# Review of a minibinder against a DUF5071 domain-containing protein

The starting design is a helical minibinder of 66 residues, modelled against a DUF5071 domain-containing protein from Eubacteriales.

Target sequence: MVNIKELIRDLDWSKPEEVQKKAIEKLQEIEELDLVYLVQLSELNHKFCWHNAAIVLKSIGYPRIKPIIPYLMEWFQDVNWPGVNTIREILKSMDSNELMPYIEEAAKRVLSENDDLWAFGLILLLRDIGVEDFNDGHIFEELYKLSGMDRG

Starting binder: PVRPLNDAERAKGLAIAADYMEDLGTTDPKKIELFFQSIPTADLKKIIALNDKEEIYALIREALKQ

Predicted structure:
């Protein structure tokens, strides 16, 4: 692997298109221990890199990205954020039984932080995969309430 | 509670983002969309409620520093 930090910086959409394309291609060979550089918490993964970072994660795909799935739940904190629709595509392709524990754990954090826009994002994800309840129905009801969505 | 932007709010936010990007030297629609997405929803709601260009641009610059 070439310098991983330079490749992550080259995901920046303001850079020349050829630079971005090469970084996306080379990052397909990223090692498992370096996957954290592609999540939003990484200092190297600036907002201008998020669109392409999500593309890289989609191309790598599940199950290789399993170690960083908990971090992808945080991408729903603002549904306007770059890459969020790509992350939705990744998660929609997973087995719902494998995904649900991650969503339920994220929902607990959302409620503890009282984060209404993040609640909205998680409800969107639940709708993407056709899920209408949790194992803990109280958490689901509180999440829905906080999200402000109509149950319809 | 902070709701997602409705269609009118999104259109106004995109127009503001487009003006900002044009002043920086690009009219590429894909770059404008990516730039717009880089501004948090809470900040976009503040920006679209303002009329003063200098105030709007100051908020954009502040929102991008996080």
């Amino acid at each position: 692997m070439v310098n991983i930090k330079e490749l992550i910086r080259d995901l920046d959409w303001s850079k020349p298109e050829e630079v971005q394309k090469k970084a996306i291609e080379k990052l397909q060979e990223i090692e498992e221990l370096d996957l954290v550089y592609l999540v939003q918490l990484s200092e190297l993964n600036h907002k201008f890199c998020w669109h392409n970072a999500a593309i890289v994660l989609k191309s790598i795909g599940y199950p290789r990205i399993k170690p960083i799935i908990p971090y992808l739940m945080e991408w729903f904190q603002d549904v306007n954020w770059p890459g969020v629709n790509t992350i939705r595509e990744i998660l929609k392709s997973m087995d719902s039984n494998e995904l649900m524990p991650y969503i339920e754990e994220a929902a607990k954090r959302v409620l503890s932080e009282n984060d209404d826009l993040w609640a909205f994002g998680l409800i969107l994800l639940l709708r993407d995969i056709g899920v209408e309840d949790f194992n803990d129905g109280h958490i689901f009801e509180e999440l829905y309430k906080l999200s402000g969505m109509d149950r319809g | 509670p902070v709701r997602p932007l409705n269609d009118a709010e999104r259109a106004k936010g995109l127009a503001i983002a487009a003006d900002y990007m044009e002043d920086l030297g690009t009219t590429d629609p894909k770059k404008i969309e990516l730039f717009f997405q880089s501004i948090p929803t809470a900040d976009l709601k503040k920006i679209i409620a303002l009329n003063d260009k200098e105030e709007i641009y100051a908020l954009i610059r502040e929102a991008l520093k996080q």

Binder helix 2 lies across the site. Its Lys31, Leu34 and Phe35 gather around target Trp13, joined by Met21 from helix 1. The binder backbone at Phe36 and Ile39 hydrogen-bonds to target Asn80, and Thr41 in helix 3 bonds to target Asp78. The binder's N-terminal loop reaches target Asp116, Leu117 and Phe120.

All structures and outcomes here come from computation, and none has been measured in the laboratory. Every edit is to the binder, and each candidate is compared with the parent, the best design up to that point.

## Candidate 1: Leu34→Phe, Gln37→Arg, Ser38→Asp, Ile39→Thr

In helix 2, Leu34 rests on target Trp13 and His51, Gln37 on target Pro82, and Ser38 by target Lys47 and Phe48. Ile39, in the following loop, bonds to target Asn80.

The candidate ranks far lower, with no reliable placement on the target. Added bulk and charge may disturb this closely fitted stretch, but no single edit can be blamed.

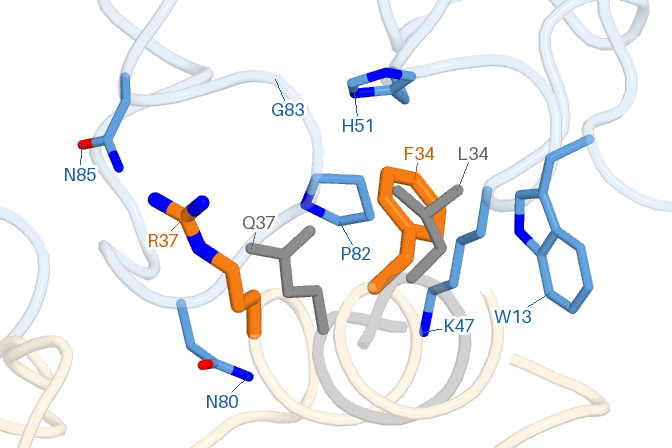
Leu34→Phe and Gln37→Arg are overlaid on the parent's pose near target Trp13, His51 and Pro82, with old side chains gray, new ones orange and target residues blue. Only one of the repeated predictions is pictured each time, with dashes for its possible hydrogen bonds; the text counts only contacts that most of the models share.

## Candidate 2: Pro1→Asn, Phe35→Ala, Gln37→Glu, Pro40→Asn

Pro1, Phe35 and Gln37 lie against target Asp116, Trp13 and Pro82, respectively. Pro40, in the loop after helix 2, only grazes target Lys47 and Asp78.

This set ranks far higher and becomes the parent. Asn40 hydrogen-bonds to target Lys47 and Trp81, and Asn1 to target Asp116, which loses its bond to binder Val2. Ala35 and Glu37 keep their predecessors' partners. Binder Ser38 gains a bond to target Trp13, and binder Leu64 meets target Phe48. Asparagine offers polar groups that proline lacks, and the smaller Ala35 may let the helix settle closer, though this candidate cannot separate those effects.

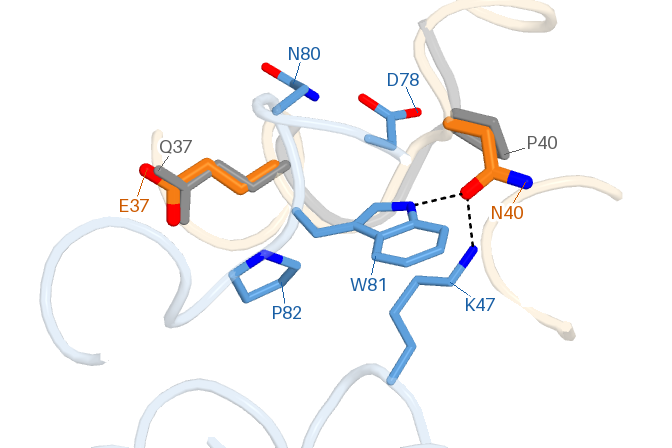
Gln37→Glu and Pro40→Asn appear beside target Lys47, Trp81 and Pro82.

## Candidate 3: Phe36→Leu, Glu37→Lys, Leu64→Gln, Gln66→Glu

Phe36 bonds through its backbone to target Asn80, and Glu37 touches target Pro82. Near the C-terminus, Leu64 leans on target Phe48 and Gln66 brushes target Lys47.

The result ranks far lower and has no dependable pose. Weakened hydrophobic packing or the charge reversal at position 37 could contribute.

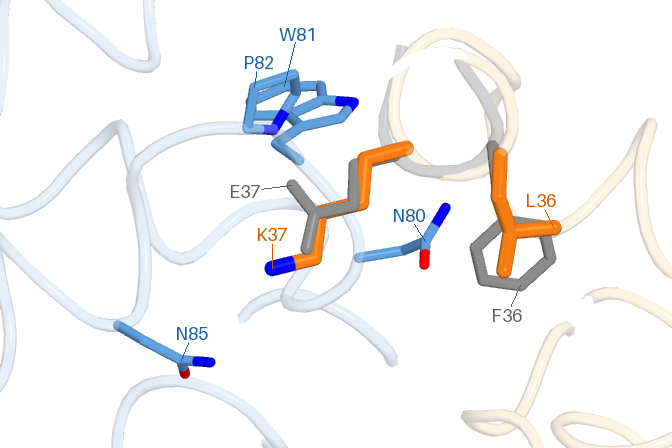
Glu37→Lys and Phe36→Leu are shown with target Asn80, Trp81 and Pro82.

## Candidate 4: Phe36→His, Asn40→Lys, Leu44→Gly, Gln66→Lys

Phe36 bonds to target Asn80, and Asn40 to target Lys47 and Trp81. Leu44 in helix 3 skims target Asn80, as Gln66 does target Lys47.

Together these edits rank far lower, leaving the binder's position uncertain. Lys40 might repel target Lys47, while glycine could loosen helix 3.

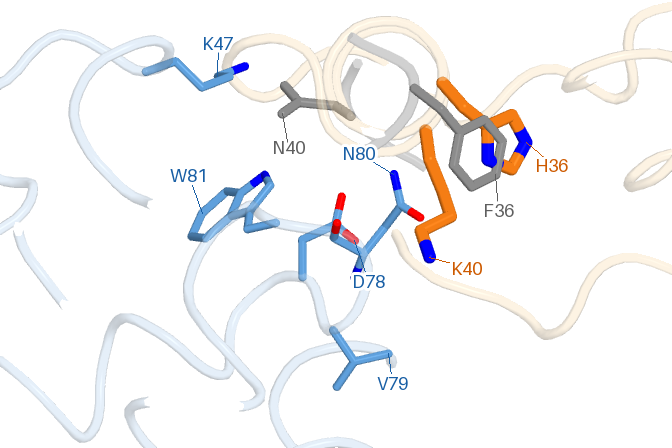
Asn40→Lys and Phe36→His are overlaid on the parent's pose near target Lys47, Asn80 and Trp81.

## Candidate 5: Asn1→Arg, Ala15→Ser, Glu37→Gln, Asn40→Pro

Asn1 bonds to target Asp116, Glu37 meets target Pro82, and Asn40 bridges target Lys47 and Trp81. Ala15 in helix 1 has no stable target contact.

The candidate ranks far below the parent. Arg1 and Pro40 make only glancing contacts, Gln37 stays on target Pro82, and Ser15 remains off the interface. New backbone bonds from binder Val2 and Ala63 apparently cannot replace the lost asparagine bonds.

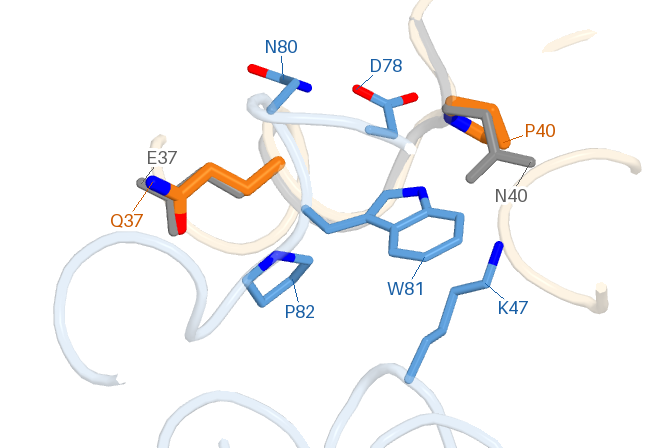
Glu37→Gln and Asn40→Pro appear with target Lys47, Trp81 and Pro82.

## Candidate 6: Asn1→Arg, Ala15→Lys, Glu37→Gln, Leu64→Ala

Asn1, Glu37 and Leu64 contact target Asp116, Pro82 and Phe48, respectively, while Ala15 sits outside the interface.

The ranking is far lower. Arg1 touches target Asp116 without a hydrogen bond, Ala64 no longer reaches target Phe48, and binder Ser38 loses its backbone bond to target Lys47. These losses plausibly outweigh contacts gained by binder Val2 and Phe36.

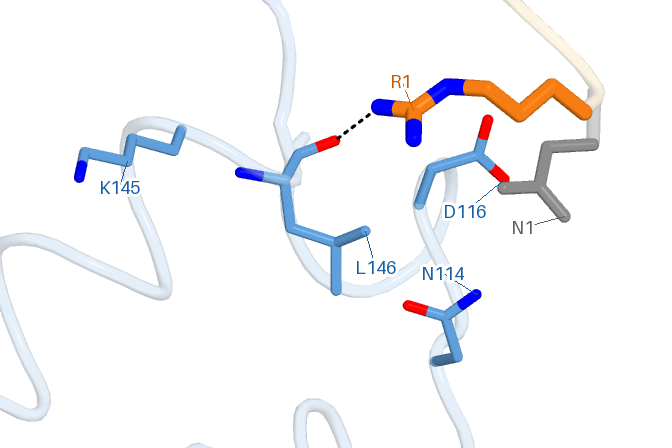
Asn1→Arg is shown near target Asn114, Asp116 and Lys145.

## Candidate 7: Arg3→Met, Lys31→Leu, Glu37→Asp, Ile39→Thr

In this parent, Arg3 only brushes target Leu117. Lys31 lies on target Trp13, Glu37 on target Pro82, and Ile39 bonds to target Asn80.

This combination ranks far lower, and no trustworthy complex emerges. Contacts cannot explain the result, though aspartate suits helices poorly and threonine gives up hydrophobic bulk.

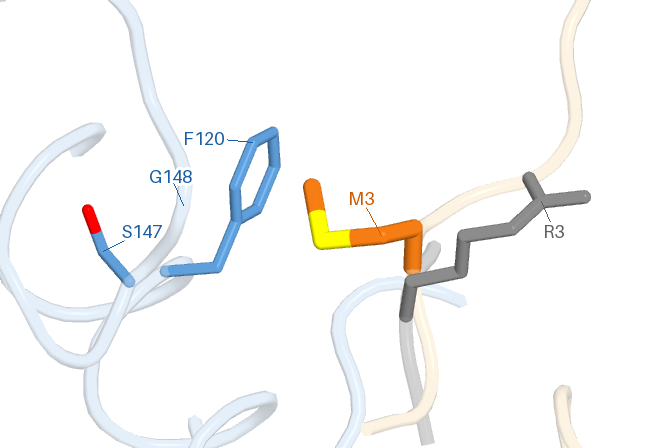
Arg3→Met appears near target Phe120, Ser147 and Gly148.

## Candidate 8: Glu37→Arg, Ile39→Val, Asn40→Thr, Leu44→Ile

These positions all face one target loop: Glu37 at its Pro82, Ile39 and more loosely Leu44 at its Asn80, and Asn40 at its Trp81. Asn40 also bonds to target Lys47.

The candidate ranks far lower. Arg37 bonds to the backbone of target Val79, Asn80 and Trp81, but Val39 and Thr40 lose their predecessors' hydrogen bonds, and binder Ser38 loses its bond to target Trp13. The original network seems to be worth more than the new one.

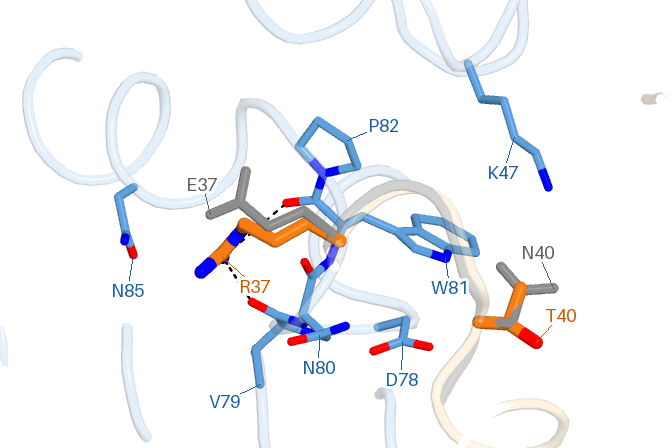
Glu37→Arg and Asn40→Thr are drawn with target Lys47 and Asp78 through Pro82.

## Candidate 9: Ala35→Pro

Ala35 sits within helix 2, against target Trp13.

Proline alone ranks far lower, without a credible pose. It cannot donate a helical backbone hydrogen bond, so it probably distorts the helix that presents much of the interface.

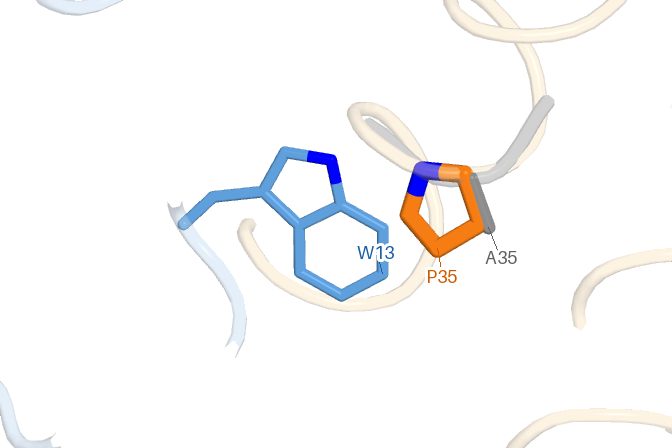
Ala35→Pro is shown beside target Trp13.

## Candidate 10: Asn1→Lys, Lys31→Leu, Phe36→Asp, Asn40→Trp

Asn1 bonds to target Asp116, Phe36 to target Asn80, and Asn40 to target Lys47 and Trp81. Lys31 flanks target Trp13.

These edits rank far lower, and the binder cannot be placed with confidence. Tryptophan may be too large for position 40, and aspartate may remove packing that Phe36 supplies.

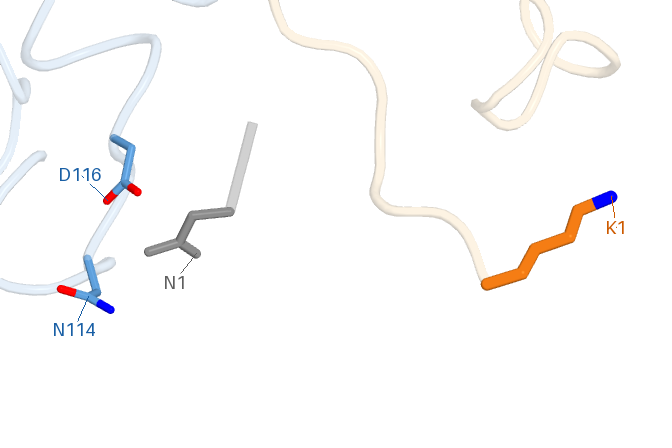
Asn1→Lys is overlaid on the parent's pose near target Asn114 and Asp116.

## Candidate 11: Ala49→Lys

Ala49, in helix 3, makes no lasting contact with the target.

The ranking is essentially unchanged, and the edit is not kept. Lys49 also stays clear of the target, which likely explains the tolerance. Binder Phe36 gains packing against target Asn80 without evident benefit.

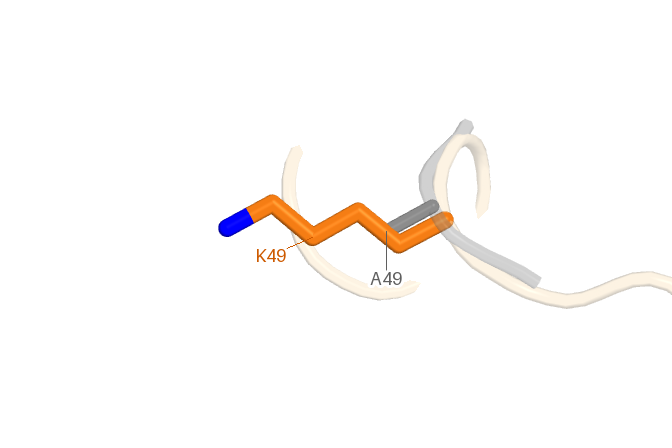
Ala49→Lys is shown with no target residue close enough to draw.

## Candidate 12: Pro4→Gln

Pro4, in the N-terminal loop, nestles against target Leu117 and Phe120.

Glutamine ranks lower. It touches the same residues, so the contacts alone offer no explanation. A rigid, nonpolar ring may suit this hydrophobic patch better than a flexible amide.

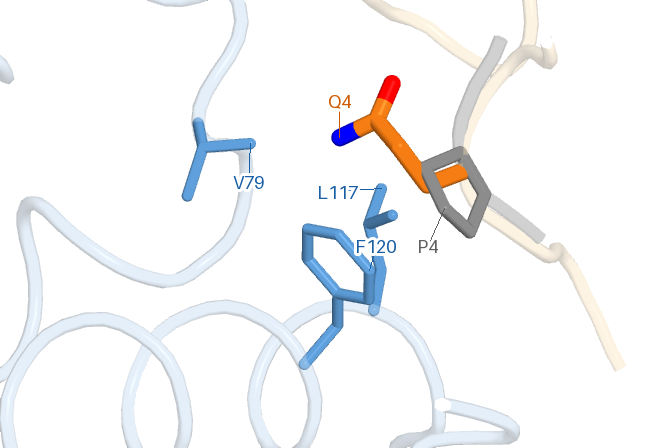
Pro4→Gln appears with target Val79, Leu117 and Phe120.

## Candidate 13: Leu64→Tyr

Leu64, in helix 4, rests against target Phe48.

The candidate ranks higher and becomes the parent. Tyr64 keeps that contact and adds a backbone hydrogen bond to target His46. Binder Arg3 and Phe36 gain packing against target Asp116 and Asn80, respectively, while binder Ser38 loses its backbone bond to target Lys47. An aromatic partner for target Phe48 may seat helix 4 better.

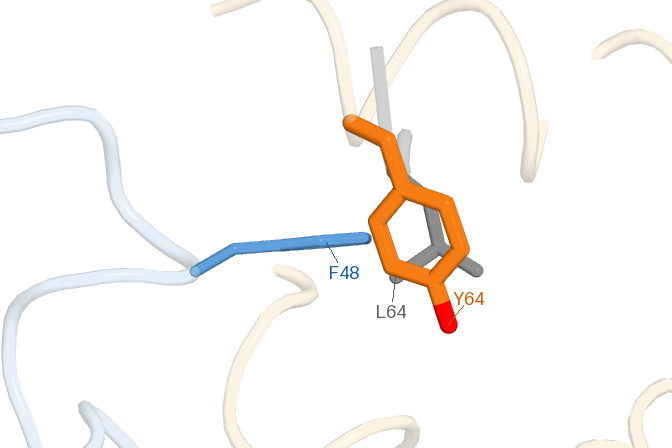
Leu64→Tyr is drawn beside target Phe48.

## Candidate 14: Glu37→Gln

Glu37 lies against target Pro82 near the end of helix 2.

The two designs rank about level, so glutamate stays. Gln37 makes the same contact, suggesting that the negative charge matters little here.

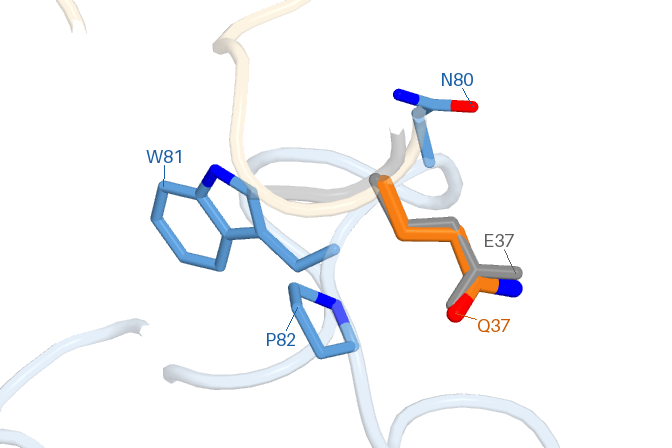
Glu37→Gln is shown with target Asn80, Trp81 and Pro82.

## Candidate 15: Ala35→Gly, Ser38→Met, Ile39→Glu, Lys65→Gln

Ala35 touches target Trp13, and Ser38 bonds to it while fitting against target Lys47 and Phe48. Ile39 bonds to target Asn80, and Lys65 in helix 4 has no regular target partner.

The set ranks far lower and yields no convincing pose. Glycine may destabilize helix 2, methionine may crowd the serine's niche, and glutamate puts charge at a hydrophobic position.

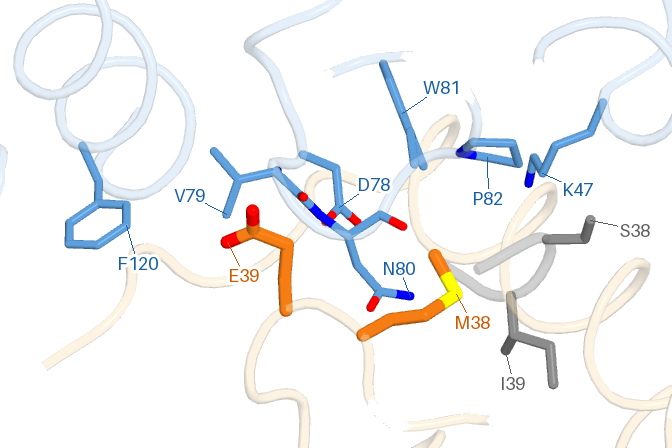
Ser38→Met and Ile39→Glu are overlaid on the parent's pose near target Lys47, Asp78 and Asn80.

## Candidate 16: Asn1→Lys, Val2→Thr, Glu37→Leu, Ser38→Asn

Asn1 now simply rests on target Asp116, and Val2 grazes target Asp116 and Leu117. Glu37 meets target Pro82, and Ser38 sits among target Trp13, Lys47 and Phe48.

This candidate ranks far lower. Lys1 nearly leaves target Asp116, yet Thr2 gains a backbone bond to it, Leu37 adds contact with target Asn80, and Asn38 bonds to both target Trp13 and Lys47. The contacts do not account for so large a drop.

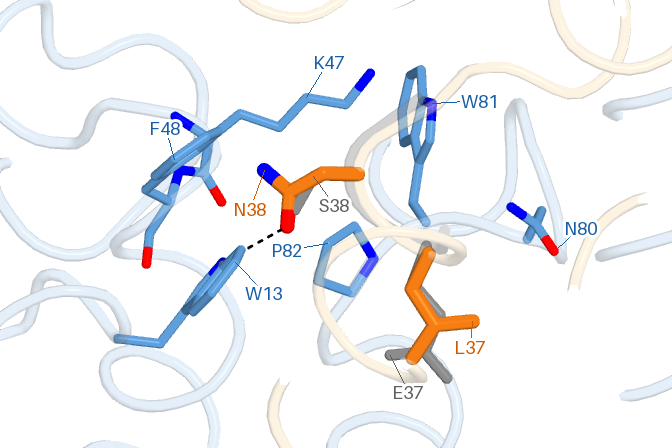
Ser38→Asn and Glu37→Leu appear with target Trp13, Lys47, Phe48 and Pro82.

## Candidate 17: Leu34→Ile

Leu34, in helix 2, fits against target Trp13 and His51.

Its isomer ranks lower. Ile34 keeps both partners, although binder Arg3 loses its packing against target Asp116. Branching next to the backbone may suit the helix, or the neighboring rings, less well.

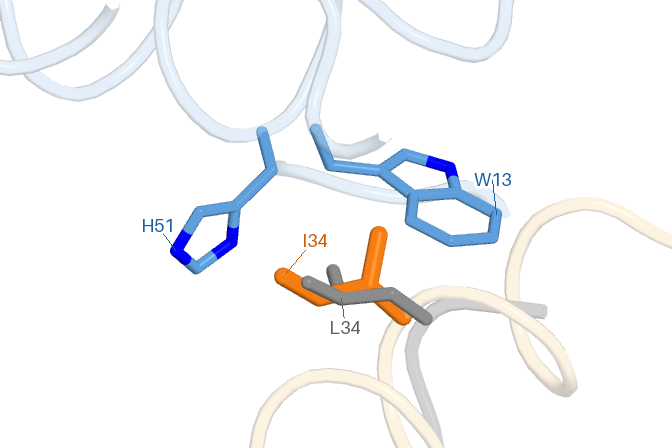
Leu34→Ile is drawn with target Trp13 and His51.

## Candidate 18: Asn40→Pro

Asn40 hydrogen-bonds to target Lys47 and Trp81 from the loop between helices 2 and 3.

Restoring the starting proline ranks lower. Pro40 only skims target Lys47, Asp78 and Trp81. This isolated edit supports a contribution from the asparagine's bonds, though it need not explain the whole gain in candidate 2.

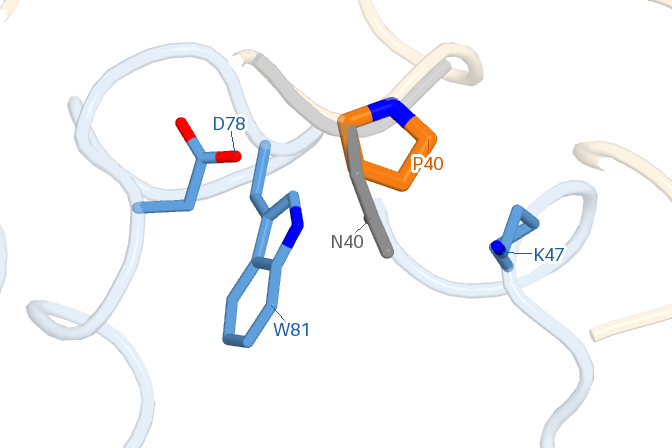
Asn40→Pro is shown near target Lys47, Asp78 and Trp81.

## The edits carried forward

The best design is candidate 13, which ranks far higher than the start and has a confidently predicted interface. It carries Pro1→Asn, Phe35→Ala, Gln37→Glu, Pro40→Asn and Leu64→Tyr.

Final binder: NVRPLNDAERAKGLAIAADYMEDLGTTDPKKIELAFESINTADLKKIIALNDKEEIYALIREAYKQ

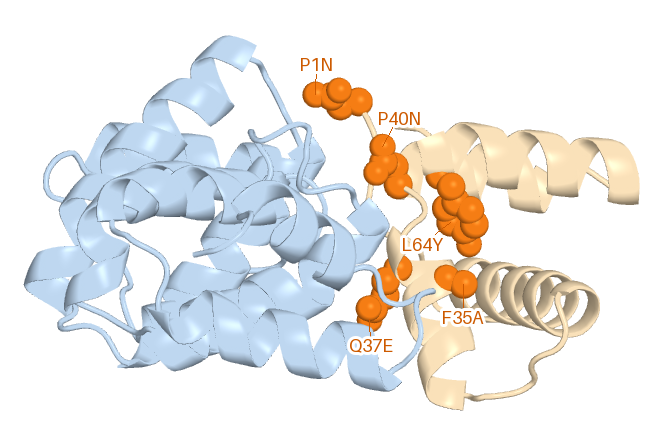
The whole final complex shows the target in pale blue, the binder in pale orange, and side chains that differ from the start as orange spheres.

## What this target wants from a binder

The predictions favor an intact helix 2 against target Trp13, with leucine preferred to isoleucine at binder position 34. Small residues at positions 35 and 38, alanine and serine, accompany the best ranking, although the benefit of their size is not isolated. Next to them, binder Phe36, Ile39 and Thr41 hold target Asn80 and Asp78, largely through backbone hydrogen bonds.

Single edits also favor a polar asparagine at position 40 for target Lys47 and Trp81, an aromatic tyrosine at 64 for target Phe48, and proline at 4 for target Leu117 and Phe120. In the final model, binder Arg3 adds a salt bridge to target Asp116. Position 37 accepts glutamate or glutamine, and position 49 tolerates lysine.

The predictions disfavor proline at positions 35 and 40. Every candidate that replaces Phe36, Ser38 or Ile39 ranks far lower, though always alongside other edits. Extra contacts alone do not ensure better predicted binding, and the favored designs add them while keeping the fit around target Trp13, Asn80 and Trp81.